# Side-chain changes in a minibinder for a copper resistance protein

The target is a copper resistance protein from Burkholderiaceae, possibly a single domain of it.

Target sequence: MNQLNYRWYRCLAPLAAFIATVAFTSSAFAHAMPQKEVPAPTTTVAAPQQVSITFDDPLEPAFSTLTLTNAKGQRVTKNKSQVAADNHKLMTLVLPALSPGRYTAHWAAVALDGHRTHGEYSFRVK

Starting minibinder: SEEDENFGEDLTDEDFEEVRREFERYIEEKFRRGEVDPDDPEAVLRERRKFFYRGLRERLRRRAAA

All structures and binding effects here are predictions, not measurements, and they may be mistaken.

## F16Y and L56A

The first candidate changes binder F16, which rests against target F63, V110 and R116 from helix 1, and binder L56, which meets F63 from helix 2. The pair is predicted to be strongly deleterious, and the starting design remains the current lead. No reliable binding mode emerges. Adding a hydroxyl and trimming a leucine could each disturb the hydrophobic cover around F63.

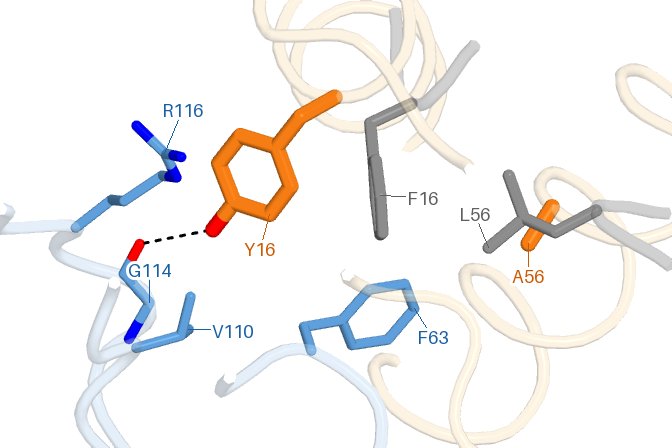
F16Y and L56A near target F63, V110 and R116, with old side chains gray, new ones orange and target residues blue. Dashes in these pictures mark polar contacts in a single prediction; the text counts only contacts that most of the models share.

## L45N and R48Q

In helix 2, binder L45 touches target L112, while binder R48 lies against target D113 and hydrogen-bonds to its backbone. This candidate scores below the current lead. Q48 preserves both interactions with D113, but N45 makes no lasting contact. Losing the leucine pairing is a plausible cost, although the missing charge at 48 may also matter.

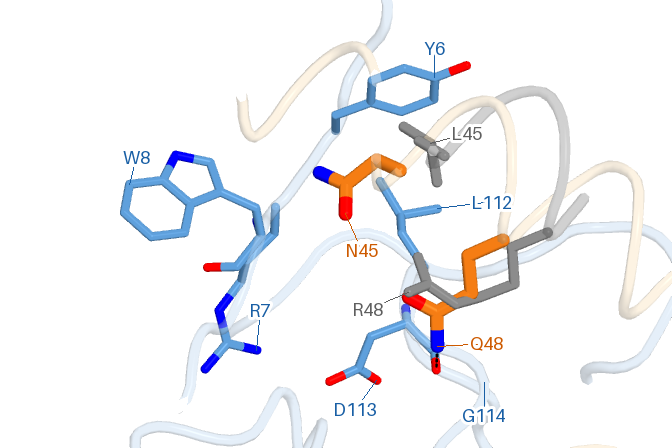
L45N and R48Q with target residues including L112, D113 and G114.

## F16L and E42A

Binder F16, against target F63, V110 and R116, becomes leucine, and helix 2 residue E42, which has no stable target contact, becomes alanine. The candidate is predicted to bind more tightly and becomes the current lead, so both changes carry forward.

L16 keeps V110 and R116 but gives up F63, which binder L11 now reaches. Binder R20 also gains contact with target H115, while A42 stays off the interface. The smaller leucine may let its neighbors settle closer, but its effect cannot be separated from that of E42A.

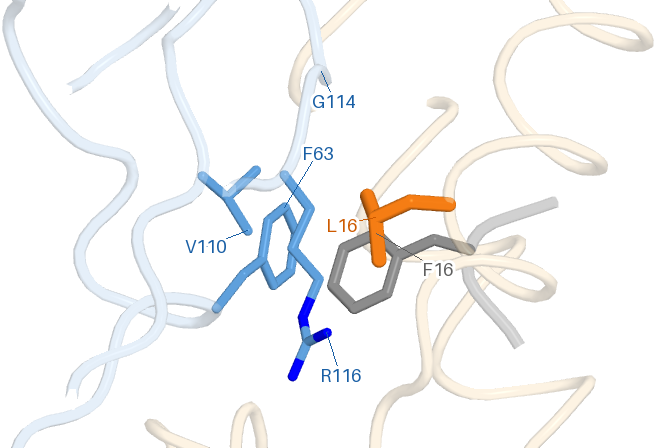
F16L with target F63, V110, G114 and R116.

## R49A and L56V

Binder R49, in helix 2, forms a salt bridge with target E60, and binder L56 leans on target F63. Shortening both is predicted to be highly deleterious. The binder's placement becomes uncertain. Alanine cannot pair with a carboxylate, and valine is shorter than leucine and less suited to a helix, so either could be responsible.

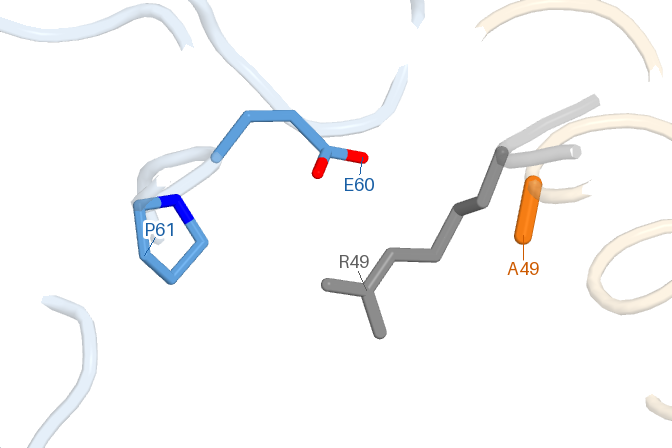
R49A, overlaid on the earlier design's pose, near target E60 and P61.

## R48K and F52Q

Binder R48 sits against target D113, and F52, one helical turn along, covers target F63 and G114. With lysine and glutamine in their places, the candidate falls far below the current lead and has no dependable pose. Lysine retains the charge, which makes a polar amide beside the F63 ring the more obvious suspect, though neither change is tested alone.

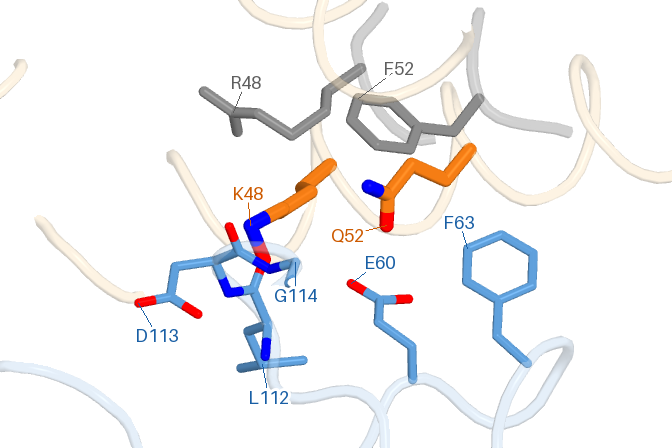
R48K and F52Q near target F63, L112, D113 and G114.

## F52L and L60V

Here binder F52, which contacts target F63 and G114, becomes leucine. Binder L60, farther along helix 2 and without a persistent target contact, becomes valine. The combination is predicted to be beneficial, and the current lead now carries F16L, E42A, F52L and L60V.

L52 keeps F63 and releases G114, which binder R20 picks up, while V60 remains off the interface. Binder N6 gains a hydrogen bond to the target S81 backbone and binder F7 settles against target A62, although binder D13 loses its hydrogen bond to target H118. A smaller hydrophobic group at 52 may allow a closer fit, but L60V could contribute too.

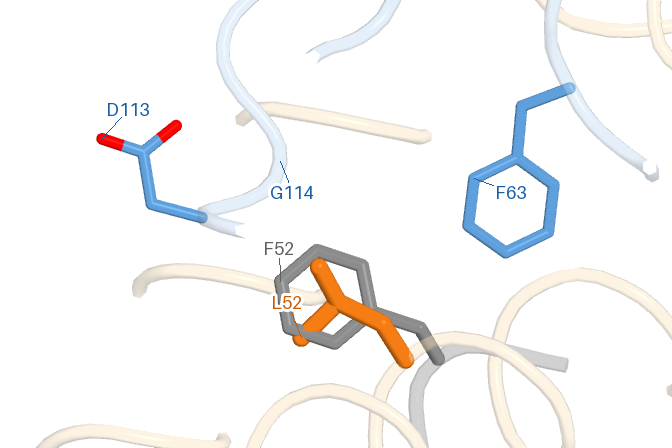
F52L with target F63, D113 and G114.

## G8A and L45Y

Binder G8, in the N-terminal loop, makes a backbone hydrogen bond with target A62, and binder L45 touches target L112. The candidate is predicted to bind far more weakly than the current lead. No convincing complex forms. The loop may need a backbone shape that favors glycine, or tyrosine may be too bulky beside L112.

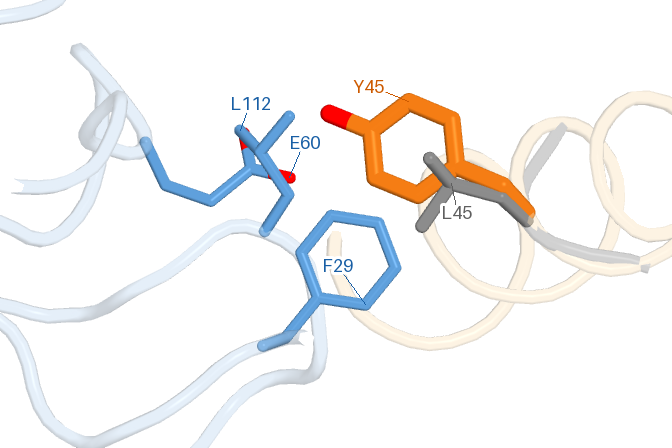
L45Y, overlaid on the earlier design's pose, near target F29, E60 and L112.

## L45F and L56F

Two binder leucines become phenylalanine: L45, against target L112, and L56, against target F63. The result scores well below the current lead, with no trustworthy pose. Both positions remain hydrophobic, which suggests that shape matters and that at least one lacks room for a rigid ring.

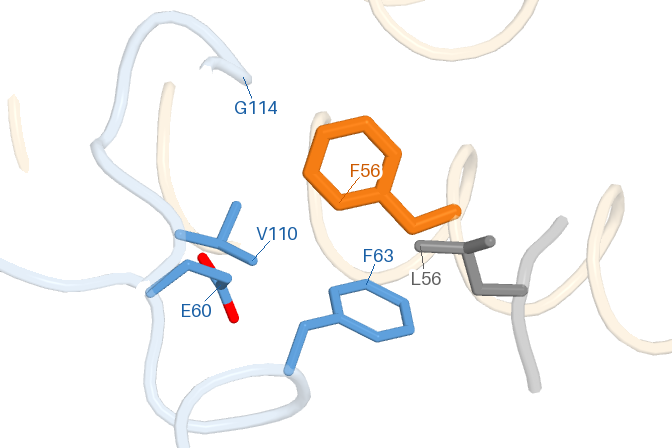
L56F near target E60, F63, V110 and G114.

## E9R and T12A

In the binder's loop, E9 touches target T65 and forms a salt bridge with target R75, while T12 only grazes target R116. These changes are predicted to be strongly deleterious. The binding mode is unresolved. Reversing the charge at 9 would turn attraction to R75 into repulsion, and T12A might also remove a cap that steadies the start of helix 1.

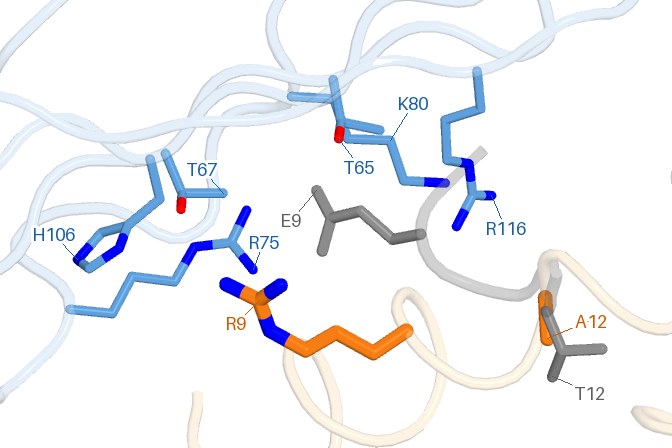
E9R and T12A, overlaid on the earlier design's pose, near target T65, R75, K80 and R116.

## E9N and R49Y

Binder E9 pairs with target R75, and binder R49 pairs with target E60 while also touching target L112. Replacing them with asparagine and tyrosine gives much weaker predicted binding. The binder finds no well-defined position, perhaps because neither neutral replacement can sustain a salt bridge.

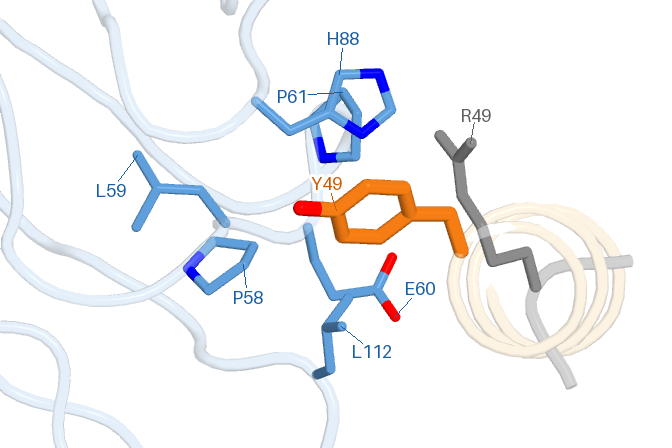
R49Y with target residues including E60, P61 and L112.

## F7M and R49Q

Binder F7 lies against target A62 and F63 and shares a backbone hydrogen bond with A62. Binder R49 contacts target E60 and L112. This candidate ranks far beneath the current lead.

M7 retains the hydrogen bond and F63 but loses the snug contact with A62. Q49 loses E60 and only skims L112. Farther away, binder N6 loses its bond to target P61, binder L11 its bond to target R116, and binder R20 its contact with target G114. The missing salt bridge is a likely factor, since the other replacements of R49 also belong to poorly scoring candidates.

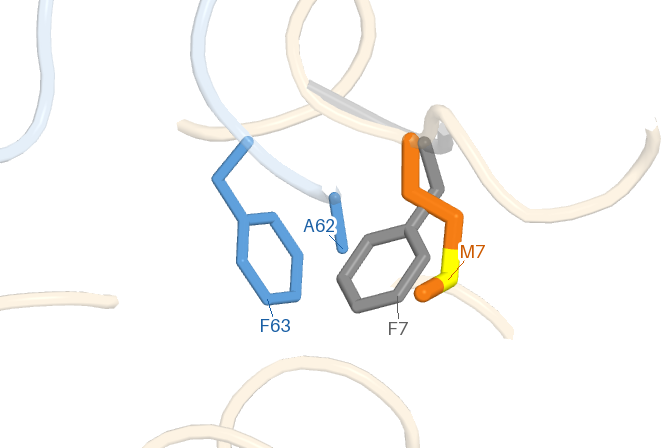
F7M with target A62 and F63.

## L16M and R49L

Binder L16 rests on target V110 and R116, and binder R49 supplies the charge opposite target E60. The predicted effect of changing both is severely deleterious, and no pose can be trusted. Leucine at 49 might still reach target L112 but cannot complement E60. That loss could mask whatever the milder L16M does.

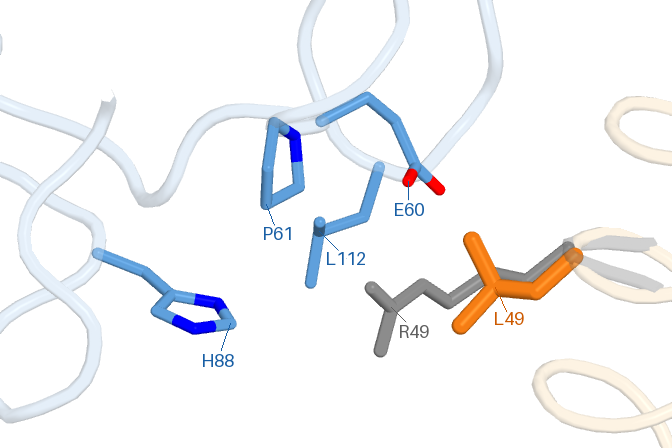
R49L, overlaid on the earlier design's pose, near target E60, P61, H88 and L112.

## E5P and L45F

Binder loop residue E5 only brushes target A62, while binder L45 meets target L112. The candidate scores far below the current lead and lacks a credible binding mode. Every aromatic tried at 45 accompanies a large drop, hinting at crowding, but proline could also distort the loop just before binder N6 and its hydrogen bonds.

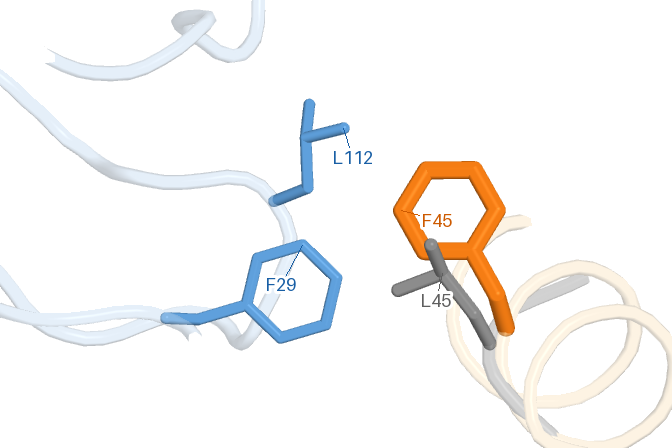
L45F, overlaid on the earlier design's pose, near target F29 and L112.

## R48M and L52M

Methionine replaces both binder R48, beside target D113, and binder L52, beside target F63. Binding is predicted to weaken sharply. With the pose uncertain, the cause can only be inferred: M48 offers no positive charge near the aspartate, and flexible M52 may fit less well than leucine.

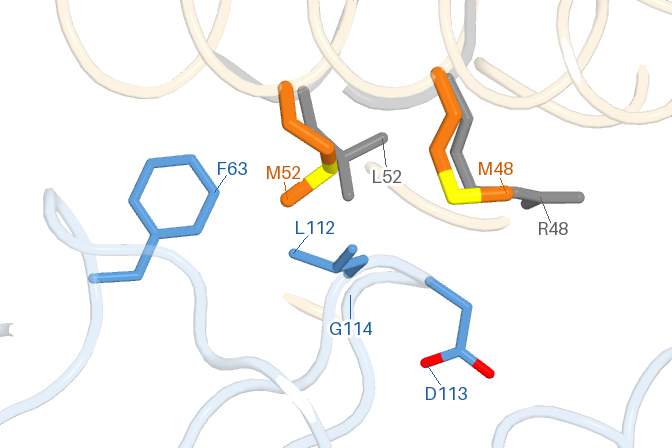
R48M and L52M near target F63, L112, D113 and G114.

## R20M and R48Q

From helix 1, binder R20 contacts target G114 and H115 and hydrogen-bonds to the G114 backbone. Binder R48 lies against neighboring target D113. Changing both is predicted to be very deleterious.

The binder shifts, M20 makes only a glancing contact with D113, and binder L11 loses its backbone bond to target R116. Q48 stays against D113 and hydrogen-bonds to its backbone, so the visible loss centers on position 20. Methionine cannot replace arginine's hydrogen bond, which may help hold helix 1 in place.

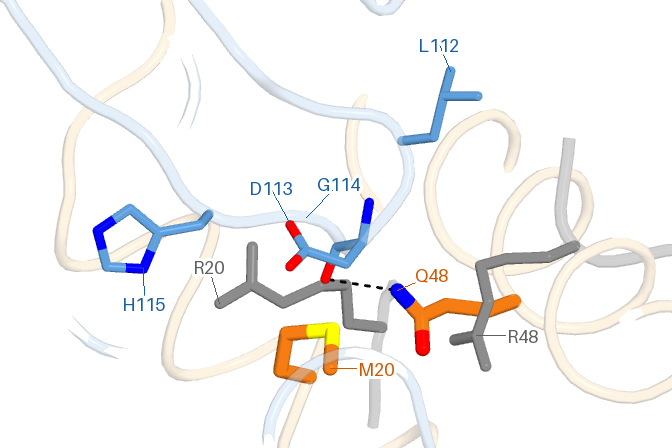
R20M and R48Q with target L112, D113, G114 and H115.

## E9F and L11A

Binder E9 contacts target T65 and R75, while binder L11 touches target F63 and bonds through its backbone to target R116. This candidate comes in far below the current lead, without a reliable pose. Like the other changes at 9, phenylalanine removes the charge partner of R75. Alanine at 11 would also withdraw hydrophobic cover from F63.

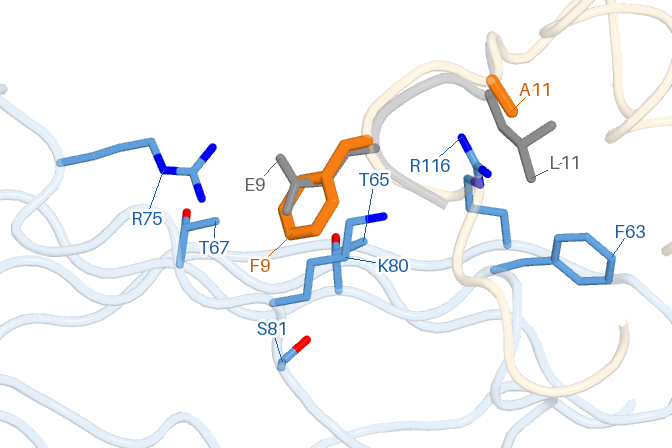
E9F and L11A near target F63, T65, R75 and R116.

## L16Y and R20N

Both changes fall in helix 1, where binder L16 meets target V110 and R116, and binder R20 holds target G114 and H115. The candidate is predicted to bind much more weakly.

Y16 keeps both partners, but N20 hardly reaches G114. Binder L11 loses target F63 and its bond to R116, and binder N6 loses its bond to target S81. Asparagine seems too short to substitute for arginine, and the larger ring at 16 may displace L11.

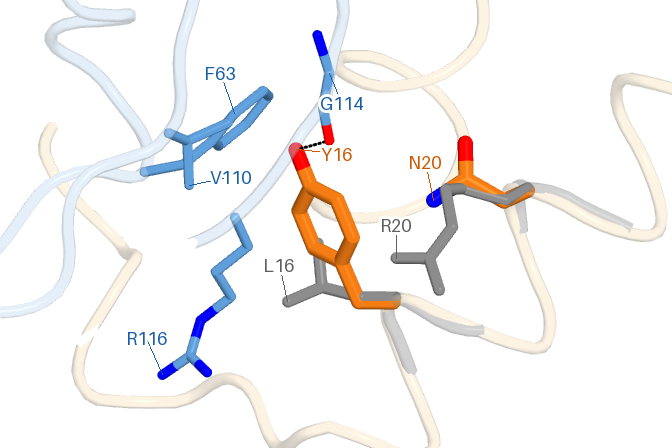
L16Y and R20N, with the old binder overlaid on the new pose, near target F63, V110, G114 and R116.

## L11Q and R48M

Binder L11 contacts target F63 and R116, and binder R48 contacts target D113. The pair of changes is predicted to be markedly deleterious, leaving the binder's position in doubt. Glutamine would bring a polar group to the F63 ring, while methionine would bring a nonpolar one to the aspartate, and either mismatch could matter.

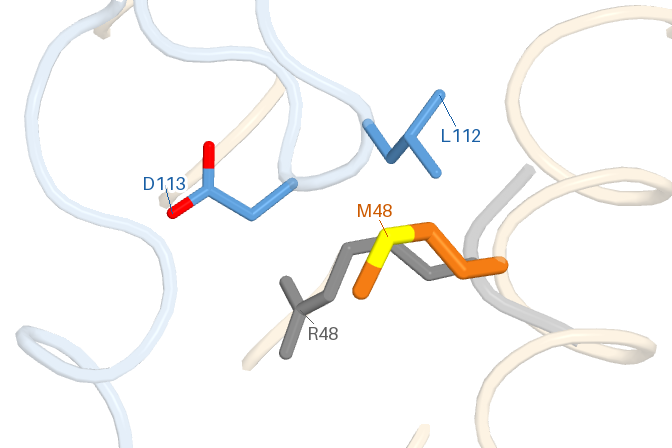
R48M, overlaid on the earlier design's pose, near target L112 and D113.

## L16A and L52N

Binder L16 sits against target V110 and R116, and binder L52 against target F63. With alanine and asparagine there, the candidate scores far below the current lead.

A16 only skims target G114 and R116, and N52 has faint contacts with target F63 and L112 through G114. Binder L11 gains contact with R116 and binder D13 regains target H118, but binder N6 loses its bonds to target K80 and S81, and binder F7 loosens from target A62. The new side chains probably leave too little hydrophobic bulk in the interface.

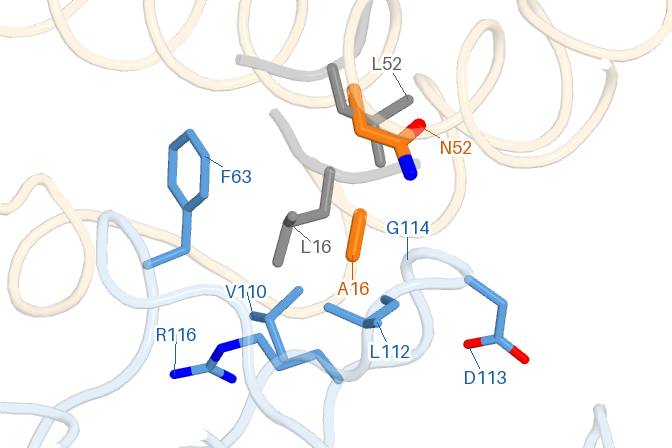
L16A and L52N with target F63, V110, L112, D113, G114 and R116.

## The resulting design

The best design overall carries F16L, E42A, F52L and L60V. It scores far above the start, and its interface is predicted with confidence.

Final sequence: SEEDENFGEDLTDEDLEEVRREFERYIEEKFRRGEVDPDDPAAVLRERRKFLYRGLRERVRRRAAA

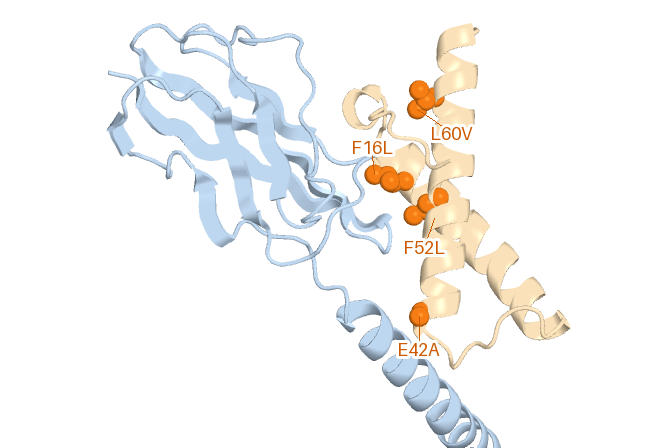
The final complex, with the target pale blue, the binder pale orange and side chains that differ from the start as orange spheres.

## What this target wants from a binder

The predictions favor a close-fitting hydrophobic cluster around target F63, built from binder F7, L11, L52, Y53 and L56, with L16 on target V110 and L45 on target L112. The best design has leucine in place of phenylalanine at 16 and 52, though each arrived with a second change away from the interface.

Around that cluster, the predictions favor matched charges: binder E9 opposite target R75, D13 opposite target R116, and R49 opposite target E60. Long arginines at binder 20 and 48 reach the target stretch from D113 to H115. Binder N6, F7 and G8 secure the N-terminal loop through hydrogen bonds to the target backbone, with N6 reaching P61, S64 and S81, and the other two meeting A62.

Changes to avoid, on these predictions, include removing the charges at binder 9 and 49, replacing R20, making 11, 16 or 52 very small or polar, and swapping L45 or L56 for smaller or aromatic residues. Because the changes come in pairs, each single-position preference remains an inference, and binder N6, D13 and Y53 are supported by their modelled contacts alone.